Computational notes on a nanobody against a VapC family toxin

The target is a type II toxin-antitoxin system VapC family toxin from Gemmataceae; the sequence shown may be one domain of it.

Target sequence: MLYLLDTDTFSLYLRGHLKVLGQVINHPASDLAVPIISVEELWSGWWTATRQAKSTGQAAYAYDQLTGTINELKNWLVVSFPDPAILRYHGLQRQKLNIGGNDLKIAAIALELSAVVVTRNTRDFGRVAGLALEDWSQ

Starting nanobody sequence: DVQLVESGGGVVQPGGSLRLSCVASGYISDIALYGWYRQAPGKEREKVAHIATDGGTDYADSAKGRFTISRDESKNTVYLQMNSLRPEDTAAYYCRAYRLFRSSSYWGQGTLVTVSS

Structure prediction before any mutation:
């Protein structure tokens, strides 16, 4: 069973959230994945933080966060957003489910892989038919 | 690079108490989580309790209200206080340490707990 962690859940893991961390370490690494969409979101956040840093301390903190994330990602399967998932994403968009674009891309990837989406936002993801969900923060 | 040595196991009667100790040594400054796990004969290893380095704790349902995980940072020791022990608590108990940014777990060799009348 493949578990695909959304951006929020992976961020909780990176910050050492105890319940999320405990779930991650009790699954085989081969069952865990992060979508490229979440990596893109984290990258965008890091880029913004480094450009807006107002002190050497703020800059160092931003680069330390990026360095830690890169070092951790070496141990994770990062899943791409290929043509079949993109086509599924477009199909989901036409359903007009009122779900954020990046979350919908993650859902499309998960459907193509028959993966469980691990998220705290079960309300939004629950609007996607056939999507298995778990919340590891509880 | 991390060594974990458990102690404190033994034979006790139902309703009894034990305190397990796990002494950590080596390069432990960046450990994110310590935990106690157990494995009964014929069963898979299961979480008993986790403790974060900031003191947060999380327990398996079977342990809640009876077991307490704690940490003495000055002694690099993680404890599991087990009260109101039951025969189903009979297992080998293992200490675990997890290093986040290298995604590595370290395990002790285990200490045996037997609960029988």
């Amino acid at each position: 069973m493949l578990y695909l962690l959304d951006t929020d859940t992976f961020s909780l893991y990176l910050r050492g959230h105890l319940k999320v961390l405990g779930q991650v370490i009790n699954h085989p690494a081969s069952d865990l994945a992060v979508p490229i969409i979440s990596v893109e979101e984290l990258w965008s956040g890091w880029w913004t933080a480094t450009r807006q840093a107002k002190s050497t301390g703020q800059a160092a903190y931003a680069y330390d966060q990026l360095t830690g994330t890169i070092n951790e990602l070496k141990n994770w399967l990062v899943v791409s957003f290929p043509d079949p998932a993109i086509l599924r994403y477009h199909g989901l968009q036409r359903q007009k489910l009122n779900i954020g674009g990046n979350d919908l891309k993650i859902a499309a990837i998960a459907l193509e892989l028959s993966a469980v989406v691990v998220t705290r936002n079960t309300r939004d993801f629950g609007r996607v038919a056939g999507l298995a969900l778990e919340d590891w923060s509880q | 690079d991390v060594q974990l040595v458990e102690s404190g196991g033994g034979v006790v009667q139902p309703g009894g108490s034990l305190r397990l100790s796990c002494v950590a040594s080596g390069y432990i400054s960046d450990i994110a989580l310590y935990g106690w796990y157990r494995q009964a004969p014929g069963k898979e290893r299961e979480k008993v309790a986790h403790i974060a380095t900031d003191g947060g704790t999380d327990y398996a349902d079977s342990a809640k209200g009876r077991f307490t995980i704690s940490r003495d940072e000055s002694k690099n020791t993680v404890y599991l206080q087990m009260n109101s022990l039951r025969p189903e608590d009979t297992a080998a108990y293992y200490c675990r340490a997890y290093r986040l940014f290298r995604s590595s777990s370290y395990w002790g060799q285990g200490t045996l707990v037997t609960v029988s009348s």

The structures and the effects of every substitution come from calculations on modelled interfaces; nothing here is measured by experiment.

The first design combines His50Tyr in CDR2 with Ser103Gln in CDR3, and the pair is strongly disfavored by the calculation. In the starting nanobody, His50 packs against target Leu18 and Gly22, while Ser103 hydrogen-bonds to target Glu72 and Asn75 and packs on Asn75. With both substitutions, the model gives no binding arrangement that can be trusted, so the new contacts cannot be read. Both new side chains are larger, which may be hard to accommodate, but the pair does not show which one does the harm. The starting nanobody remains the incumbent.

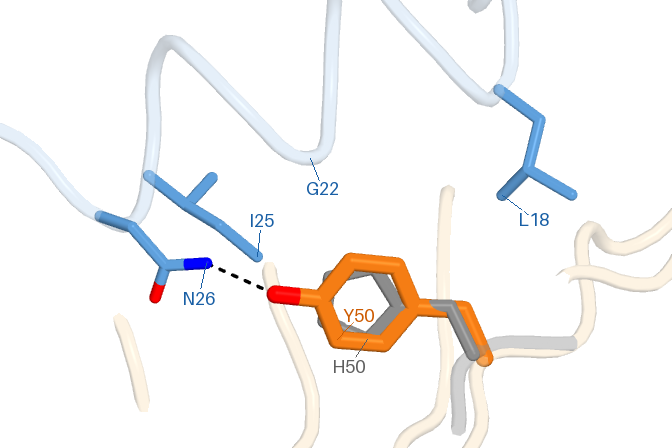
His50Tyr, with the old side chain in gray, the new one in orange and target residues Leu18, Gly22, Ile25 and Asn26 in blue. Throughout, dashed lines are the polar contacts of just the one model drawn; the text counts only contacts that most of the models share.

The next design carries Ala32Leu in CDR1 and Phe101Ile in CDR3. It underperforms the incumbent in silico by a plain margin. Ala32 only grazes target Leu21, and leucine does no more. Phe101 packs on target Gly68 and Glu72, whereas isoleucine keeps just a marginal touch on Glu72. The loss of the broad aromatic ring probably contributes, though the two substitutions are not separated here. The incumbent stays.

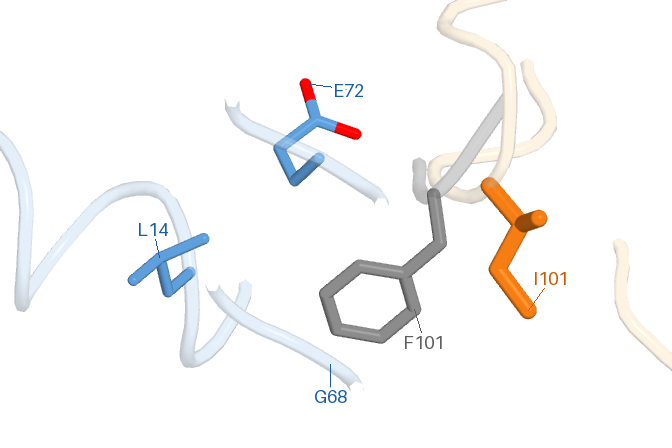
Phe101Ile, shown with target residues Leu14, Gly68 and Glu72.

Ala32Leu is then made alone, and it too is predicted to be deleterious, again plainly. The longer side chain adds a faint touch on target Gly16 to the one on Leu21, but nothing substantial. Elsewhere, the binder's Phe101 no longer packs on target Glu72. Extra greasy bulk at position 32 thus seems to bring little direct gain. This result suggests that Ala32Leu contributes to the previous design's poor showing, without clearing Phe101Ile. The incumbent is unchanged.

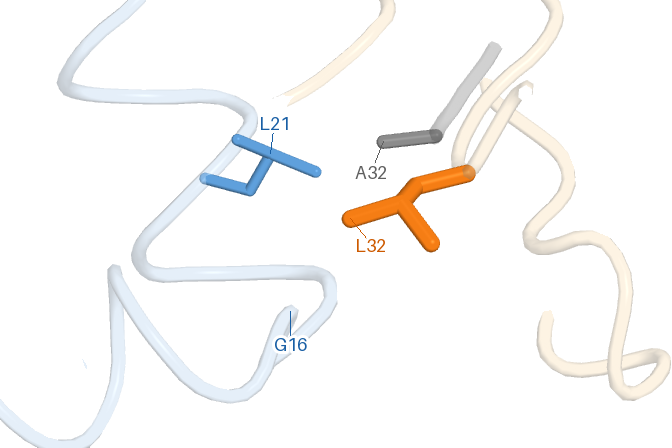
Ala32Leu, shown with target residues Gly16 and Leu21.

Arg96His, in CDR3, is expected to reduce affinity by a large amount. Arg96 hydrogen-bonds through its side chain to the backbone of target Ile25, packs on that same residue and also hydrogen-bonds to target Asn26. With histidine, no reliable arrangement of the complex emerges. Histidine is shorter than arginine and often uncharged, so it likely cannot replace this set of contacts. Arg96 stays in the incumbent.

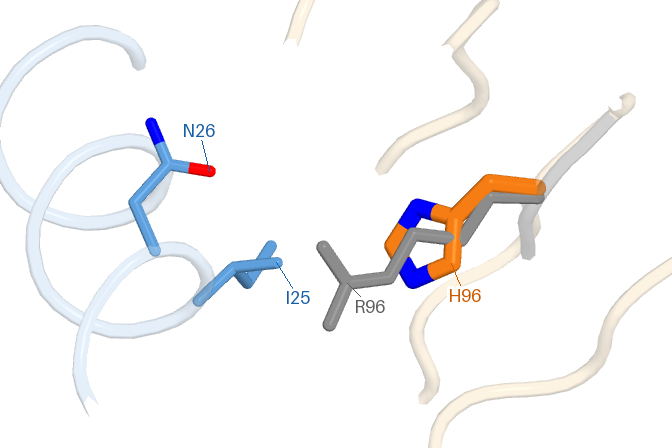
Arg96His, shown with target residues Ile25 and Asn26.

With Arg102Val, also in CDR3, the design outperforms the incumbent in silico by a plain margin. Arg102 has only marginal contact with target Glu72 and Asn75, and valine retains only a slight touch on Asn75. The positive charge therefore appears to be doing little for the interface, even with an acidic residue nearby. The contacts do not show where the gain comes from. Arg102Val is carried forward, and this design becomes the incumbent.

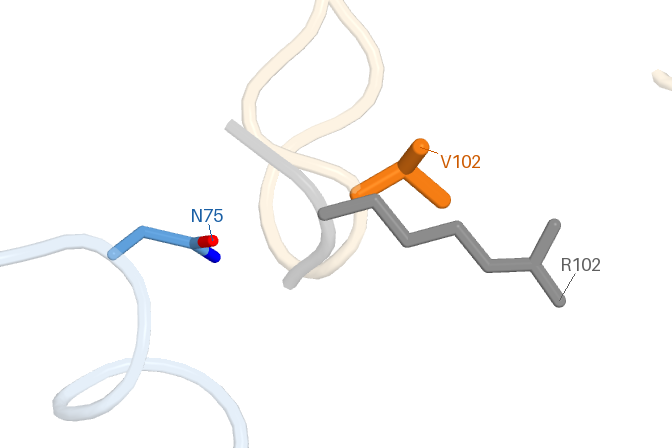
Arg102Val, shown with target residue Asn75.

Asp58Asn in CDR2 is now paired with Arg96His, and predicted affinity is much lower. Asp58 packs on target Leu18 and Lys19 and forms a salt bridge with Lys19; asparagine is similar in size but has no charge with which to keep that bridge. Arg96 again gives up its contacts with target Ile25 and Asn26, and the model offers no dependable pose for either new side chain. Since Arg96His is already strongly disfavored alone, the cost of Asp58Asn cannot be judged. The incumbent stands.

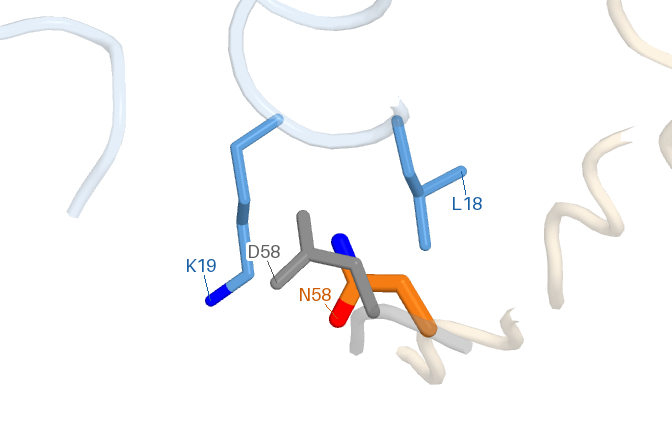
Asp58Asn, shown with target residues Leu18 and Lys19.

Phe101Leu is disfavored by the calculation, by a plain margin. The phenylalanine packs on target Gly68 and Glu72, but leucine holds no lasting contact with the target. The neighboring binder residue Leu100 also stops packing on target Leu14. Leucine is greasy but lacks a flat aromatic ring, which is a likely reason for the lost contact. Phe101 is retained in the incumbent.

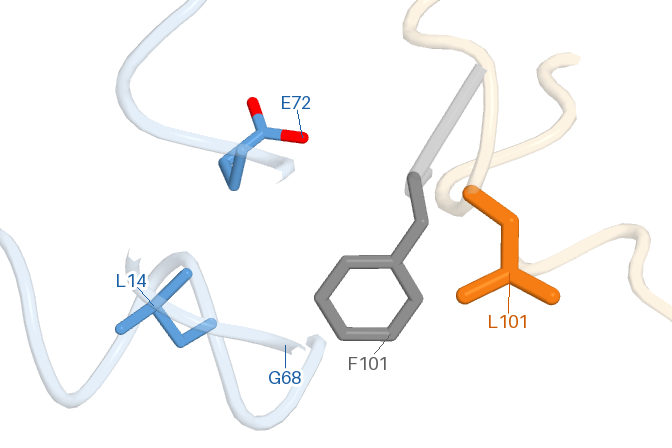
Phe101Leu, shown with target residues Leu14, Gly68 and Glu72.

Next to it in CDR3, Leu100Val is predicted to be strongly deleterious. The contacts alone would not suggest this: Leu100 packs on target Tyr13 and Leu14, and valine keeps both while adding Leu21. The binder's Tyr98 even gains packing on target Tyr13. Valine is smaller, so it may fill the space less well, but the listed contacts do not explain so large a loss. The incumbent keeps Leu100.

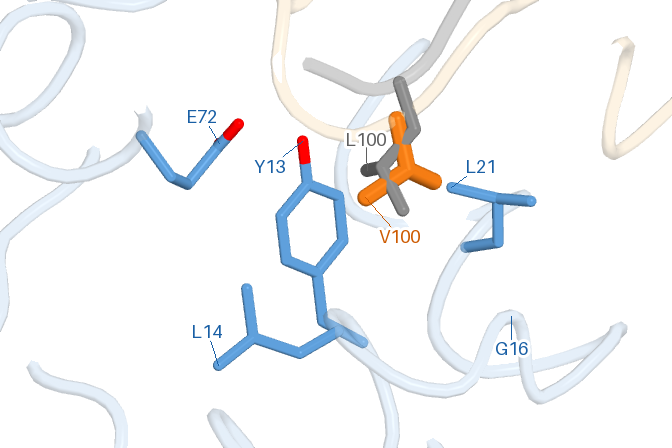
Leu100Val, shown with target residues Tyr13, Leu14, Gly16, Leu21 and Glu72.

Ile51Leu, in CDR2, is predicted to be neutral. Both side chains just brush target Leu18, and they are greasy and equal in size, so a small effect is unsurprising. The binder's Leu33 does lose its packing on target Leu18, with no clear change in the prediction. The substitution is not carried forward.

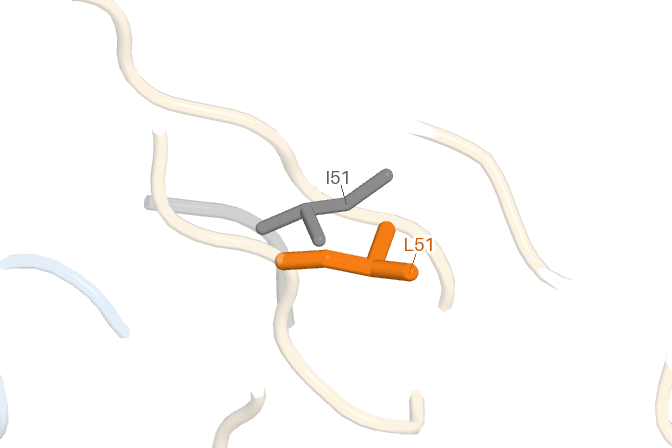
Ile51Leu; no target residue is close enough to be drawn.

A design with Ile28Thr in CDR1 and Ala52Val in CDR2 is favored by the calculation, plainly so. Position 28 has no lasting target contact before or after. Ala52 packs on target Leu18, and so does valine, which offers a somewhat larger greasy surface to that leucine. The binder's Tyr98 gains packing on target Tyr13, while its Leu33 loses packing on target Leu18. Valine's better match to Leu18 is a plausible source of the gain, but neither substitution is tested alone. Both are carried into the new incumbent.

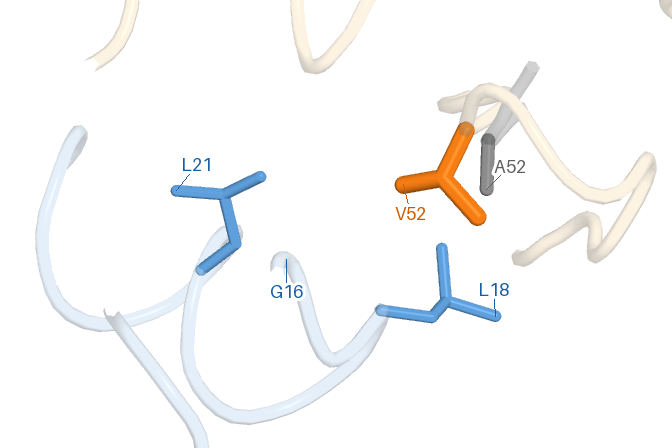
Ala52Val, shown with target residues Gly16, Leu18 and Leu21.

Leu33Phe, in CDR1, is expected to reduce affinity greatly. In the incumbent, Leu33 packs on target Leu21 and Ile25, a greasy side chain against greasy neighbors. Phenylalanine is greasy too, yet the model no longer settles on a believable complex. Its larger, rigid ring may simply not fit where leucine does. The incumbent remains in place.

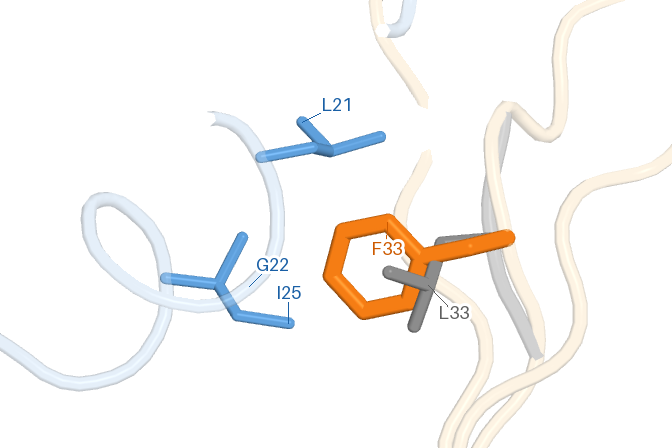
Leu33Phe, laid onto the earlier design's pose, shown with target residues Leu21, Gly22 and Ile25.

Phe101Tyr outperforms the incumbent in silico, again by a plain margin. Phe101 packs on target Gly68 and Glu72, and its backbone hydrogen-bonds to target Glu72 and Asn75. Tyrosine keeps those backbone bonds and the packing on Gly68, but packs on Asn71 instead of Glu72. Tyrosine keeps the aromatic ring and adds a polar hydroxyl, which may suit the polar residues here. The binder's Leu100 loses its packing on target Leu14, so that loss does not by itself doom a design. Phe101Tyr joins the incumbent.

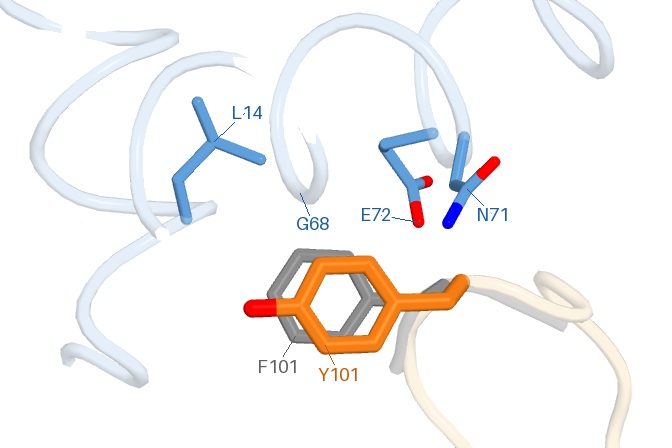
Phe101Tyr, shown with target residues Leu14, Gly68, Asn71 and Glu72.

Gly56Leu in CDR2 and Ser103Lys in CDR3 are made together, and the result is strongly disfavored by the calculation. Position 56 merely skims target Leu18 with either residue. At position 103, serine's hydrogen bonds to target Glu72 and Asn75 disappear; lysine packs on Asn75 and the nearby Trp76 instead. Lysine's positive charge might have been expected to suit Glu72, but no contact between them is modelled. The lost hydrogen bonds are a likely part of the cost, though Gly56Leu may share it. The incumbent is kept.

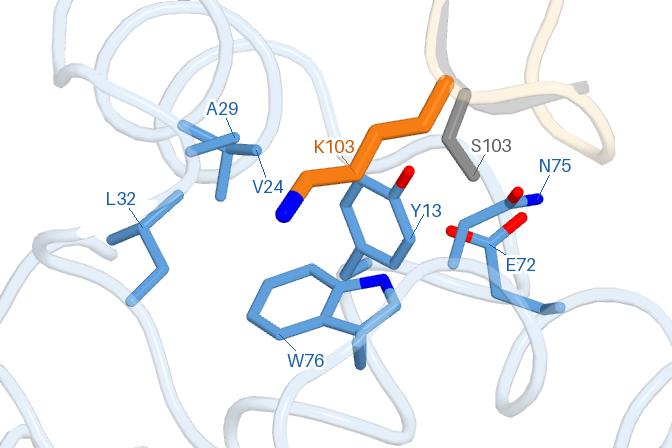
Ser103Lys, shown with target residues Tyr13, Val24, Ala29, Leu32, Glu72, Asn75 and Trp76.

For Val102Trp, predicted affinity is far lower than for the incumbent. Val102 lightly touches target Asn75, and tryptophan adds only a similar touch on Glu72. Elsewhere in the binder, Tyr37 gains packing on target Asn26, His50 on Gly22 and Leu100 on Leu14, while Tyr98 loses packing on Tyr13. Tryptophan's bulk may disturb the loop, but these mixed changes do not account for the size of the drop. Val102 stays.

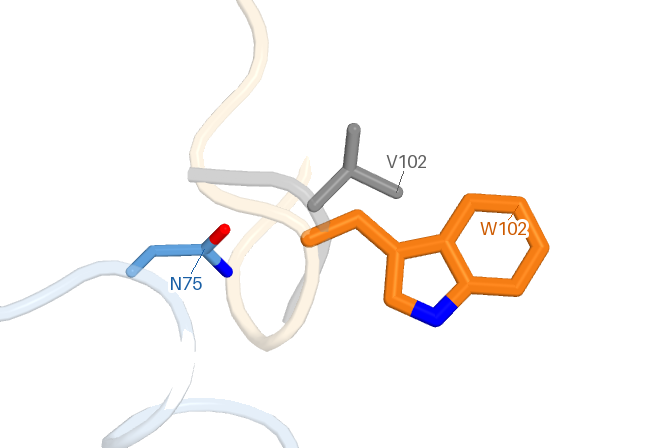
Val102Trp, shown with target residue Asn75.

Tyr98Leu, in CDR3, is predicted to be plainly deleterious. Tyr98 hydrogen-bonds to target Tyr13 and packs on Tyr13, Leu21 and Ile25; leucine keeps only the packing on Ile25. The binder's Tyr37, His50 and Ser105 gain packing on target Asn26, Gly22 and Ile25 respectively, but Leu33 loses packing on Ile25 and Ser103 its hydrogen bond to Asn75. Leucine has neither a hydroxyl nor an aromatic ring, which fits the loss at Tyr13. The incumbent is again unchanged.

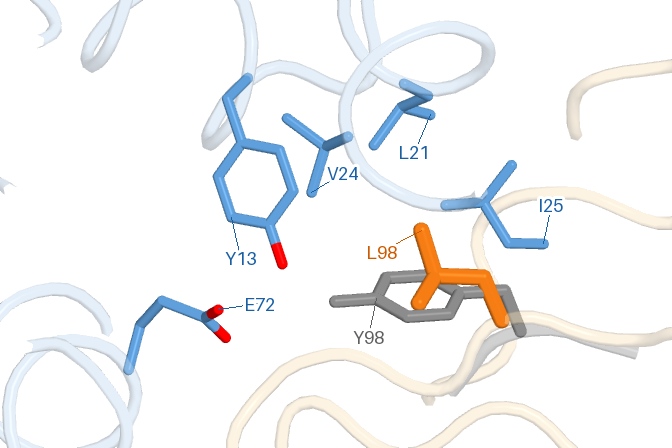
Tyr98Leu, shown with target residues Tyr13, Leu21, Val24, Ile25 and Glu72.

The best design overall is therefore the one carrying Arg102Val, Ile28Thr, Ala52Val and Phe101Tyr, and its predicted affinity is far higher than that of the starting nanobody.

Best nanobody sequence: DVQLVESGGGVVQPGGSLRLSCVASGYTSDIALYGWYRQAPGKEREKVAHIVTDGGTDYADSAKGRFTISRDESKNTVYLQMNSLRPEDTAAYYCRAYRLYVSSSYWGQGTLVTVSS

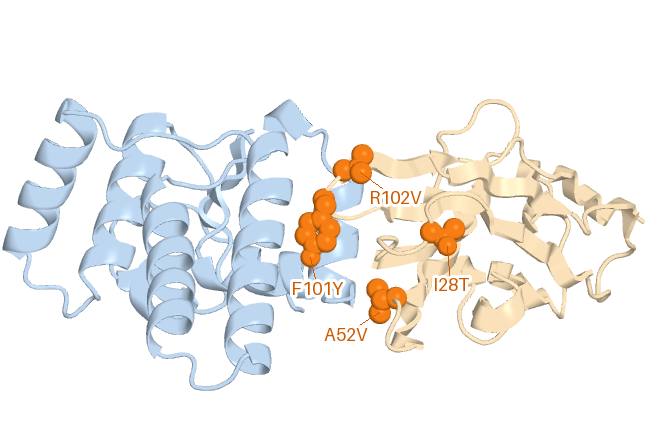
The whole final complex, with the target in pale blue, the binder in pale orange and the side chains that differ from the start as orange spheres.

The predictions favor a binder that sets greasy side chains against target Leu18, Leu21 and Ile25 and polar or charged ones where the target offers partners. Leucine suits binder position 33, where phenylalanine fares badly, and position 100, where even valine is costly. Valine at 52 looks suitable against Leu18, though it was tested only alongside Ile28Thr. Alanine is preferred to leucine at 32.

Position 96 calls for arginine, to reach Ile25 and Asn26, and position 98 for tyrosine, which combines greasy packing with a hydrogen bond to Tyr13. An aromatic residue serves position 101, with tyrosine favored over phenylalanine and leucine disfavored; isoleucine also did poorly, but only in a pair. At 102, small valine is favored over both arginine and tryptophan.

Asp58, with its salt bridge to Lys19, and Ser103, with its hydrogen bonds to Glu72 and Asn75, are sensible to keep, as is His50, but their replacements were tested only in combinations. The main things to avoid are added bulk at 33 and 102, and the loss of polar groups that already have a partner on the target.